# Editing an antibody against a bacterial prolyl isomerase

Let us begin with the starting design, an antibody Fv modelled against a peptidyl-prolyl cis-trans isomerase from Gammaproteobacteria. Every structure and every effect I describe came from computation, not measurement.

The target: MIRFETSHGAFVVELFPKEAPITVENFQRYVDDGHFDGTIFHRIVPGFVIQGGGFTADFVNKRTRAPISNEAQNGLKNLRGTLSMARTSDINSATSQFFVNLADNAFLDHGPRDFGYAVFGRSPYGC

The starting design: VH: QVQLQQSGSEMARPGASVKLPCKASGDTFTSYYLHWVKQRHGHGPEWIGNIYPGEGLTNYAEKFKNKVTLTVDRSSRTVYMHLSRLTSEDSAVYYCTRGEGDAYLAYWGQGTSLTVSS VL: DILMTQTPLSLPVSLGDQASISCRSSQNLFYLPLGDSLEWYLQRPGQSPKLLIYKVSNRASGVPDRFSGSGSGTDFTLKISRVEAEDLGIYYCFQDSGKSITFGGGTKLEIK

Backbone model:
């Protein structure tokens, strides 16, 4: 369980290390390094997602470690309240940015159409 | 520098099958979906489908599901588009294309012109 | 599927004119990883399509600053501030919403 303190209150994240071991280890290392301190949710799409973990309030992109392999095949779904890794069109490009699903976003799940986005945690009831 | 190399021209008879190559060079072959696009003369492009070369996962537009099969040979860094039961409607230029960073279709092959005629 | 409608179908111009090309999607374009996935391409006669703009407004490498993209939701625009001869050809918009992948029908930019 990890607690985030934000300007809009606190929320708690439960991680899924069995299903997403690489992603959880990567996320935990950013947490332990204080990487998320001073970051904002820089992209908010009502009814879809909120995204953060990369930019400060001054819109400066914080330096990251090397990207990680995508674990979207882990069987976890992008259901409302889950956390997933943001990335580029490079399937294996996730670093520190993540999003919280605000709805059940099945089209983000691993499948034939798209490799998908790796779910690695959840926030209990919407925070 | 990413390059997608395609054959220039292909000829086929109605009812036959053809196999169109797209050879990738320049960077990691297994990090991006590779897309195929059909363009008939005088028409706009149509998305055919894509393949993830790392695992061979394929996705096809409904119109092309029974016409096209995408395969990959990782050792030669080549994706193949197989077209079956050819008709004159399959005469077109076929492009392979892939993303780069935030762009979805950043690099394009030169296209293969397929002519199906009796 | 999400339909992409381009207008006009043909846009006759004189060199040096400003040009504006519209693309309308049948549904809002939402993406987590890339933002709106709206891209613009130019296809010159006898050539492959070439990426001009990605994520609505970002110019691809080597694309002159006379090209600009804008829009949101369902309405998107490509503008050329001063048309040059190498800008002639057919312009296509494209989207990958995560739900479908489609192109617009094209807009031919040609000399009057």
């Amino acid at each position: 369980m990890i607690r985030f303190e934000t300007s809009h209150g606190a929320f708690v994240v439960e991680l899924f290390p069995k299903e997403a071991p690489i992603t959880v280890e990567n996320f935990q290392r950013y947490v332990d390094d204080g990487h998320f301190d001073g970051t904002i949710f820089h992209r908010i799409v009502p009814g879809f997602v909120i995204q953060g973990g990369g930019f400060t309030a001054d819109f400066v992109n914080k330096r990251t470690r090397a990207p990680i392999s995508n674990e979207a095949q882990n069987g976890l779904k992008n259901l409302r309240g889950t956390l997933s890794m943001a990335r580029t069109s490079d399937i294996n490009s996730a670093t520190s940015q993540f999003f919280v699903n605000l709805a059940d976003n099945a089209f983000l799940d691993h499948g034939p159409r798209d490799f998908g986005y790796a779910v690695f945690g959840r926030s209990p009831y919407g925070c | 520098q990413v390059q997608l190399q395609q054959s220039g021209s292909e000829m086929a008879r109605p009812g036959a099958s053809v196999k169109l190559p797209c050879k990738a060079s320049g960077d990691t072959f297994t990090s991006y979906y590779l897309h195929w696009v059909k363009q008939r003369h005088g028409h706009g492009p149509e998305w055919i489908g894509n393949i993830y070369p790392g695992e061979g996962l394929t996705n096809y537009a409904e119109k092309f599901k029974n016409k096209v099969t995408l395969t990959v040979d990782r050792s030669s860094r080549t994706v193949y588009m197989h077209l079956s039961r050819l008709t004159s409607e399959d005469s077109a230029v076929y492009y392979c294309t892939r993303g780069e960073g935030d762009a979805y279709l950043a690099y394009w092959g030169q296209g293969t012109s397929l002519t199906v005629s009796s | 599927d999400i339909l992409m409608t381009q207008t006009p179908l043909s846009l006759p111009v004189s060199l040096g004119d400003q040009a504006s090309i519209s693309c309308r999607s049948s549904q809002n374009l939402f993406y987590l990883p890339l933002g709106d996935s709206l891209e613009w391409y130019l296809q010159r006669p006898g050539q492959s399509p070439k990426l001009l703009i990605y994520k609505v407004s970002n110019r691809a490498s080597g694309v002159p600053d006379r090209f600009s993209g804008s829009g949101s939701g369902t309405d998107f625009t490509l503008k050329i501030s001063r048309v040059e001869a190498e800008d002639l050809g057919i312009y296509y918009c494209f989207q990958d919403s995560g739900k479908s992948i489609t192109f617009g029908g094209g807009t031919k930019l040609e000399i009057k």

With each chain numbered sequentially, here is how the antibody sat. Heavy-chain S31, Y32 and G101 held the target loop containing S89, D90 and I91. Heavy-chain Y33 and Y52 bridged from target I91 to F115 in another loop. Light-chain F30 lay against target strand residues V45 and F48, the backbone of light-chain L32 hydrogen-bonded to target R43, and light-chain K99 rested on target F107 in a helix.

Each variant was made from the running best and compared with it.

## Heavy-chain S to T at position 31

For binding to the target, heavy-chain S to T at position 31 was predicted to be detrimental. This CDR-H1 serine had shared a backbone-to-backbone hydrogen bond with target I91. With threonine, the antibody could not be placed reliably. Threonine branches right beside the backbone, which may have been awkward here, but we had no contacts to check that against. The starting design stayed.

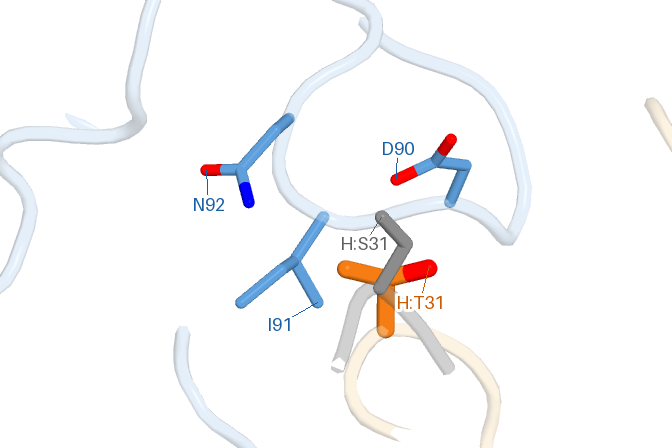
Heavy-chain S to T at position 31 beside target D90, I91 and N92, with the old side chain gray, the new one orange and the target's residues blue. Here and below, any dashes link polar atoms that lie close in one sampled model; some don't hold up in repeat predictions, and the text doesn't count them.

## Heavy-chain D to P at position 102

Heavy-chain D to P at position 102 gave weaker computed binding. The aspartate, in CDR-H3, had only grazed target T88, and the variant had no dependable pose. Proline restricts the backbone, so it may have disturbed neighbouring heavy-chain G101, which bonded to target S89. The swap was dropped.

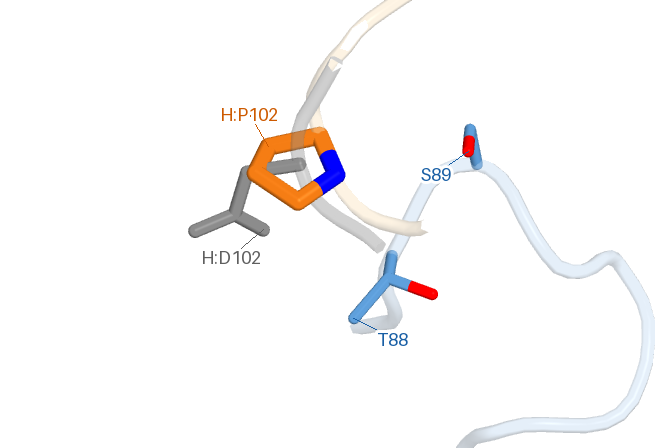
Heavy-chain D to P at position 102, laid onto the earlier design's pose, with target T88 and S89.

## Light-chain F to Q at position 30 and L to S at position 32

The variant with light-chain F to Q at position 30 and L to S at position 32 was expected to bind far more tightly than the running best. In CDR-L1, the phenylalanine had covered target V45 and F48. Glutamine kept the V45 contact and added a hydrogen bond from its backbone to target R43. Serine preserved leucine's backbone bond to that arginine, and light-chain Y31 now leaned on target V45.

Perhaps exchanging two greasy side chains for polar ones let the loop settle better against the strand. We could not divide the credit, and both swaps were carried forward.

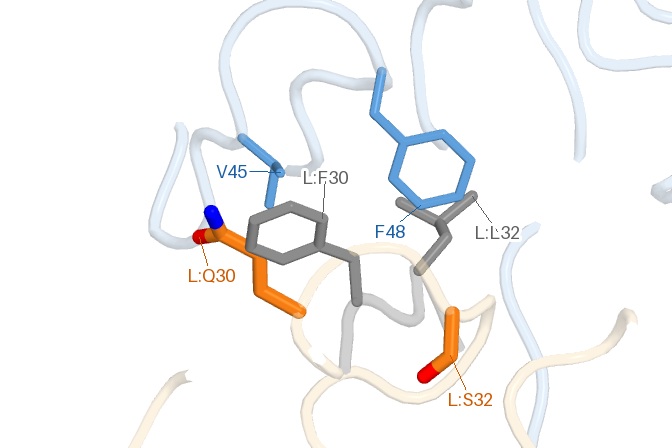
Light-chain F to Q at position 30 and L to S at position 32, with the old binder laid onto the new pose beside target V45 and F48.

## Heavy-chain Y to S at position 32 and light-chain Y to L at position 31

Edited by heavy-chain Y to S at position 32 and light-chain Y to L at position 31, the antibody was predicted to bind much less strongly. The heavy-chain tyrosine had lain against target S89 and D90, and the light-chain one against target V45 and F48. Without them, no trustworthy pose emerged. Losing a broad aromatic surface at either site could have been responsible, and neither swap was kept.

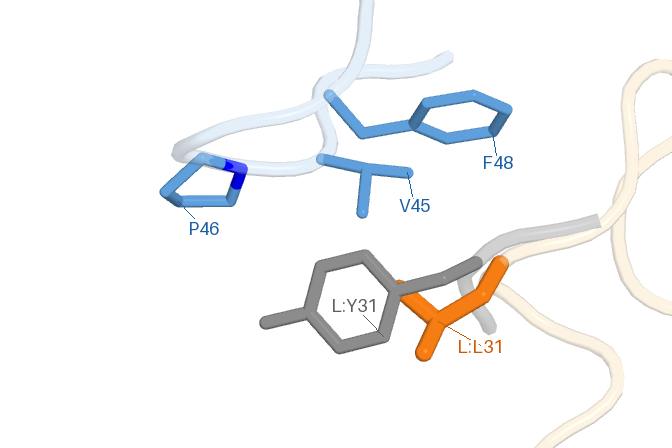
Light-chain Y to L at position 31, with target V45, P46 and F48.

## Heavy-chain Y to S at position 33 and light-chain Y to N at position 31

Next came heavy-chain Y to S at position 33 with light-chain Y to N at position 31, and the modelled binding was far weaker. Heavy-chain Y33 had touched target I91 and D114 and hydrogen-bonded to the backbone of target F115. The light-chain swap again took the ring off target V45 and F48, and again the placement was uncertain. That shared loss made light-chain Y31 a suspect, although neither variant isolated it. The running best stood.

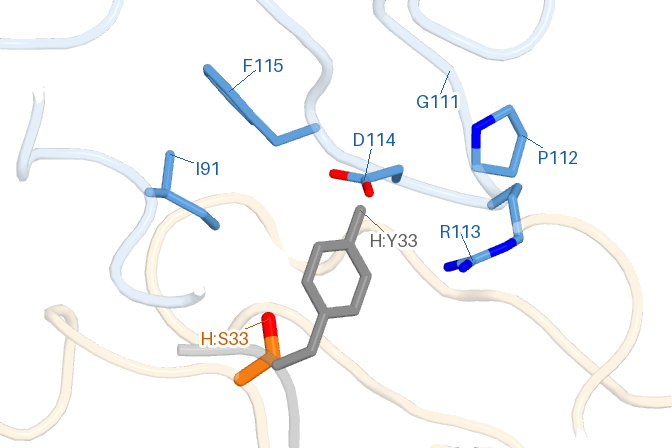
Heavy-chain Y to S at position 33, laid onto the earlier design's pose, with target I91 and G111 through F115.

## Heavy-chain Y to W at position 104

Heavy-chain Y to W at position 104 was predicted to benefit binding. The tyrosine, in CDR-H3, had made no consistent contact with the target, whereas tryptophan reached target S89. That extra reach may have helped in this setting, though the swap could also have changed how the antibody's own loop sat. This variant became the running best.

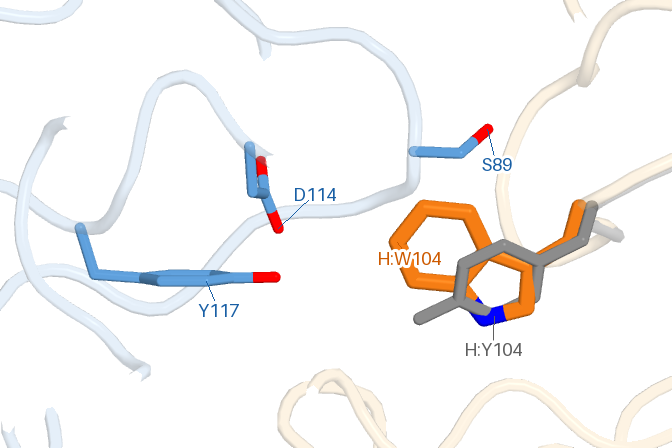
Heavy-chain Y to W at position 104, with target S89, D114 and Y117.

## Heavy-chain N to H at position 50 and G to P at position 99

For heavy-chain N to H at position 50 with G to P at position 99, the computation gave weaker binding. The asparagine had skimmed target P112 and R113, while histidine hydrogen-bonded to the R113 backbone. Proline, like the glycine, only brushed target S89. Elsewhere, heavy-chain E55 bonded to target H110 and heavy-chain L57 met target P112, but heavy-chain Y32 lost its hold on target S89.

Notice that new hydrogen bonds did not guarantee a better prediction. The loss at S89, or a stiffened CDR-H3, may have outweighed them. Both swaps were left behind.

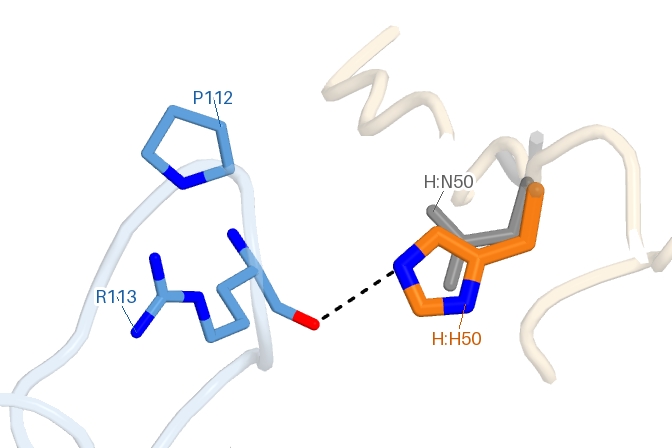
Heavy-chain N to H at position 50, with target P112 and R113.

## Heavy-chain S to M at position 31

The variant with heavy-chain S to M at position 31 was expected to bind far less tightly than the running best. The backbone bond to target I91 disappeared, and methionine made only glancing contact with target I91 and N92. Heavy-chain Y32 gained a hydrogen bond to target D90, and heavy-chain D102 settled against target T88, evidently without compensating. A long, nonpolar side chain probably suited this largely polar stretch poorly. We stayed with serine.

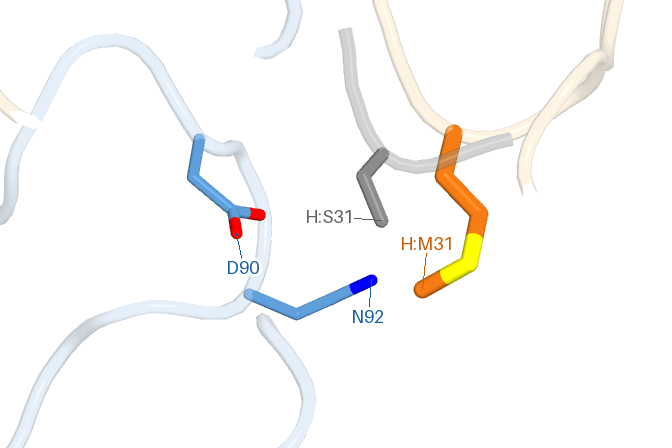
Heavy-chain S to M at position 31, with target D90 and N92.

## Heavy-chain G to Q at position 101

With heavy-chain G to Q at position 101, the antibody was predicted to bind about as strongly as before. Both residues made the same hydrogen bonds to target S89 through their backbone. The position apparently worked through its main chain, with room for a side chain that added nothing. Glycine remained.

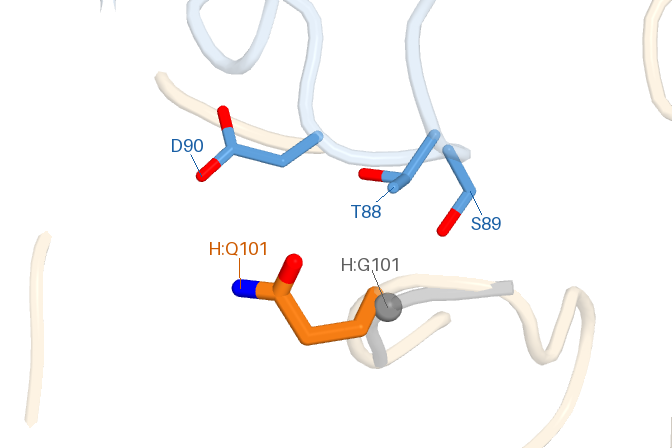
Heavy-chain G to Q at position 101, with target T88, S89 and D90.

## Heavy-chain S to N at position 31

Then came heavy-chain S to N at position 31, which bound more strongly than the running best in the model. Asparagine kept the backbone bond to target I91, rested against target D90, and hydrogen-bonded to both target D90 and N92.

Compare the residues we saw here. Serine and threonine offered a short hydroxyl, and methionine offered length without a good hydrogen-bonding group. Asparagine's amide, both donor and acceptor, seemed to have the reach and the chemistry for this loop. It was carried forward.

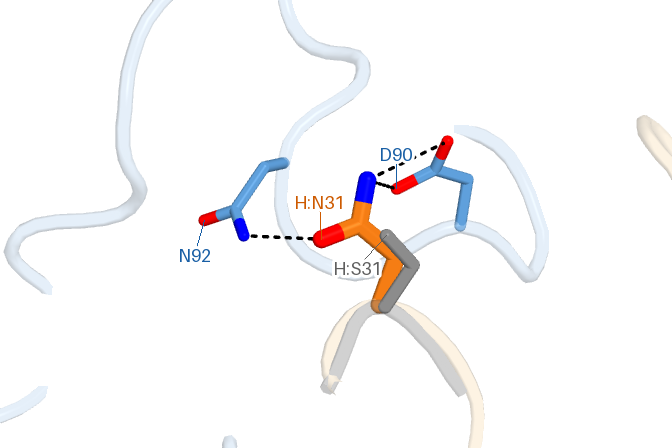
Heavy-chain S to N at position 31, with target D90 and N92.

## Light-chain G to Q at position 98

For predicted binding, light-chain G to Q at position 98 was detrimental. The glycine, in CDR-L3, had by now only faint contact with target F107 and R113. Glutamine lay against F107 and bonded to R113 through its own backbone, but light-chain K99 lost its contact with F107. The new side chain may simply have displaced a more useful neighbour, and it was not kept.

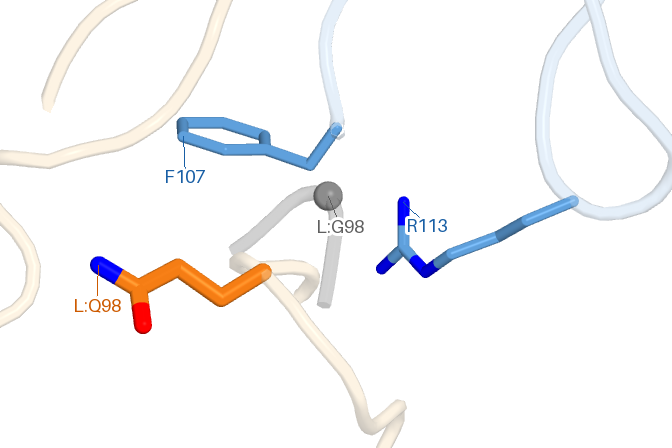
Light-chain G to Q at position 98, with target F107 and R113.

## Heavy-chain A to Q at position 103

Computed binding for heavy-chain A to Q at position 103 was far weaker. The alanine's backbone had hydrogen-bonded to target S89, which glutamine hardly reached. And the losses spread. Heavy-chain N31 gave up its packing on target D90 and its backbone bond to target I91, while heavy-chain Y32 came off target S89. Light-chain L34 did move against that serine. The added bulk plausibly shifted the heavy chain's whole grip on the loop, and alanine stayed.

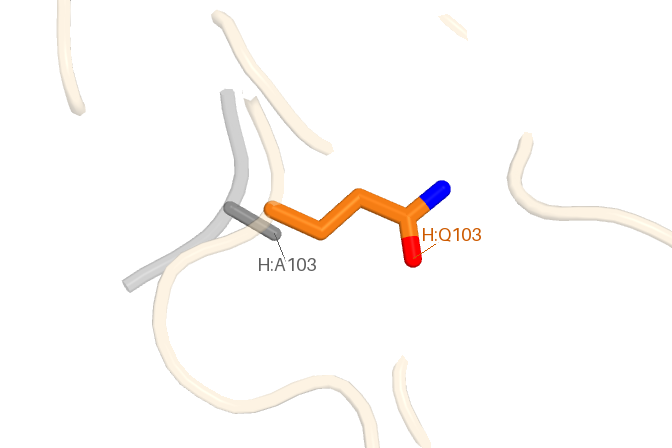
Heavy-chain A to Q at position 103, with no target residue near enough to be drawn.

## Heavy-chain Y to A at position 33 and E to K at position 100

The variant with heavy-chain Y to A at position 33 and E to K at position 100 was expected to bind more tightly than the running best. Alanine gave up the tyrosine's contacts with target I91, D114 and F115, including the hydrogen bond. Lysine, like the glutamate, only grazed target S89. Meanwhile, heavy-chain N31 closed against target N92, heavy-chain L57 met target F115, and heavy-chain N59 bonded to the backbone of target R113.

Removing the ring may have let CDR-H2 approach, or the charge reversal may have suited the acidic target D90. The pair could not tell us which, but it did show that this tyrosine was dispensable here, adding to the earlier suspicion about light-chain Y31. Both swaps were kept.

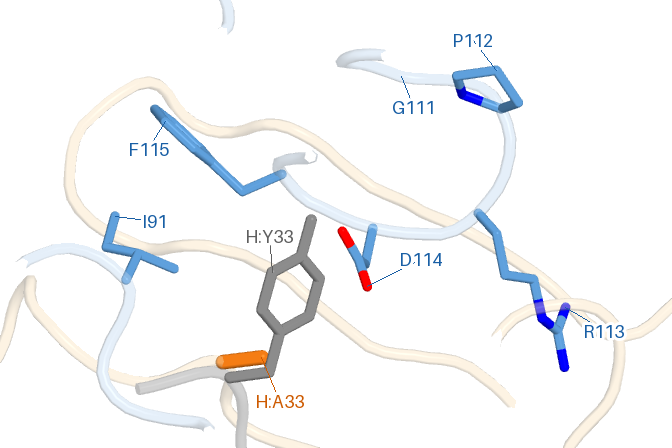
Heavy-chain Y to A at position 33, with target I91 and G111 through F115.

## Heavy-chain W to N at position 104

Edited by heavy-chain W to N at position 104, the antibody was predicted to bind about as strongly. Tryptophan's contact with target S89 dwindled to a light touch with asparagine. So that packing was apparently not essential by this stage, and the contacts did not fully explain tryptophan's earlier advantage over tyrosine. Tryptophan stayed.

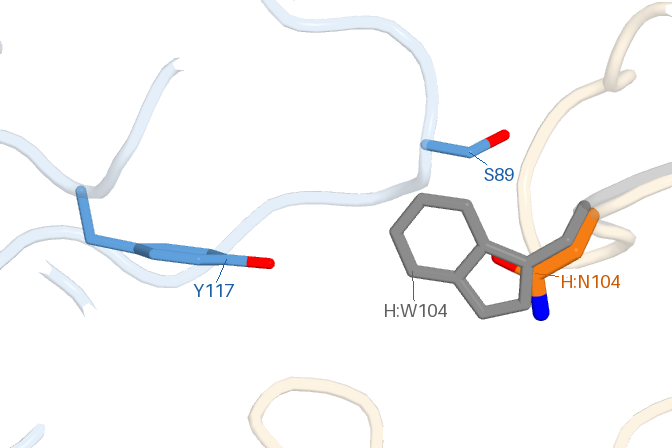
Heavy-chain W to N at position 104, with target S89 and Y117.

## What this target wants from a binder

The best design overall carried heavy-chain N31, A33, K100 and W104, with light-chain Q30 and S32. Its interface was modelled with confidence, and its predicted binding was far stronger than at the start.

The final design: VH: QVQLQQSGSEMARPGASVKLPCKASGDTFTNYALHWVKQRHGHGPEWIGNIYPGEGLTNYAEKFKNKVTLTVDRSSRTVYMHLSRLTSEDSAVYYCTRGKGDAWLAYWGQGTSLTVSS VL: DILMTQTPLSLPVSLGDQASISCRSSQNLQYSPLGDSLEWYLQRPGQSPKLLIYKVSNRASGVPDRFSGSGSGTDFTLKISRVEAEDLGIYYCFQDSGKSITFGGGTKLEIK

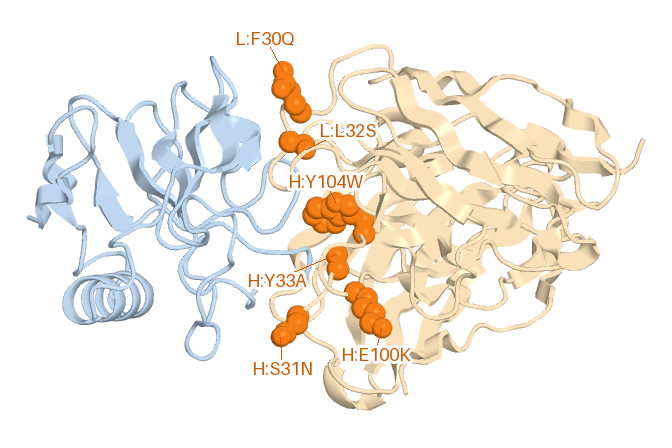
The whole final complex, with the target pale blue, the binder pale orange and the side chains that differ from the start as orange spheres.

So what did the predictions favor? At the target loop from S89 to N92, they favored a short amide at heavy-chain position 31, with heavy-chain Y32 alongside and backbone hydrogen bonds from heavy-chain positions 101 and 103. Position 103 did better small, while 101 tolerated glutamine and 104 accepted tryptophan or asparagine.

At target R43, V45 and F48, they favored polar light-chain Q30 and S32 as a pair, bonding through their backbones around an aromatic Y31. At the target loop from H110 to F115, heavy-chain Y52 and L57 supplied packing, and heavy-chain E55 and N59 supplied hydrogen bonds, with no ring required at heavy-chain position 33.

They disfavored threonine or methionine at heavy-chain position 31, proline at heavy-chain 102, and glutamine at heavy-chain 103 or light-chain 98. Paired swaps that removed light-chain Y31 or put proline at heavy-chain 99 also fared worse. Above all, the predictions favored keeping the hold on the target's S89 to N92 loop, because contacts gained elsewhere did not make up for loosening it.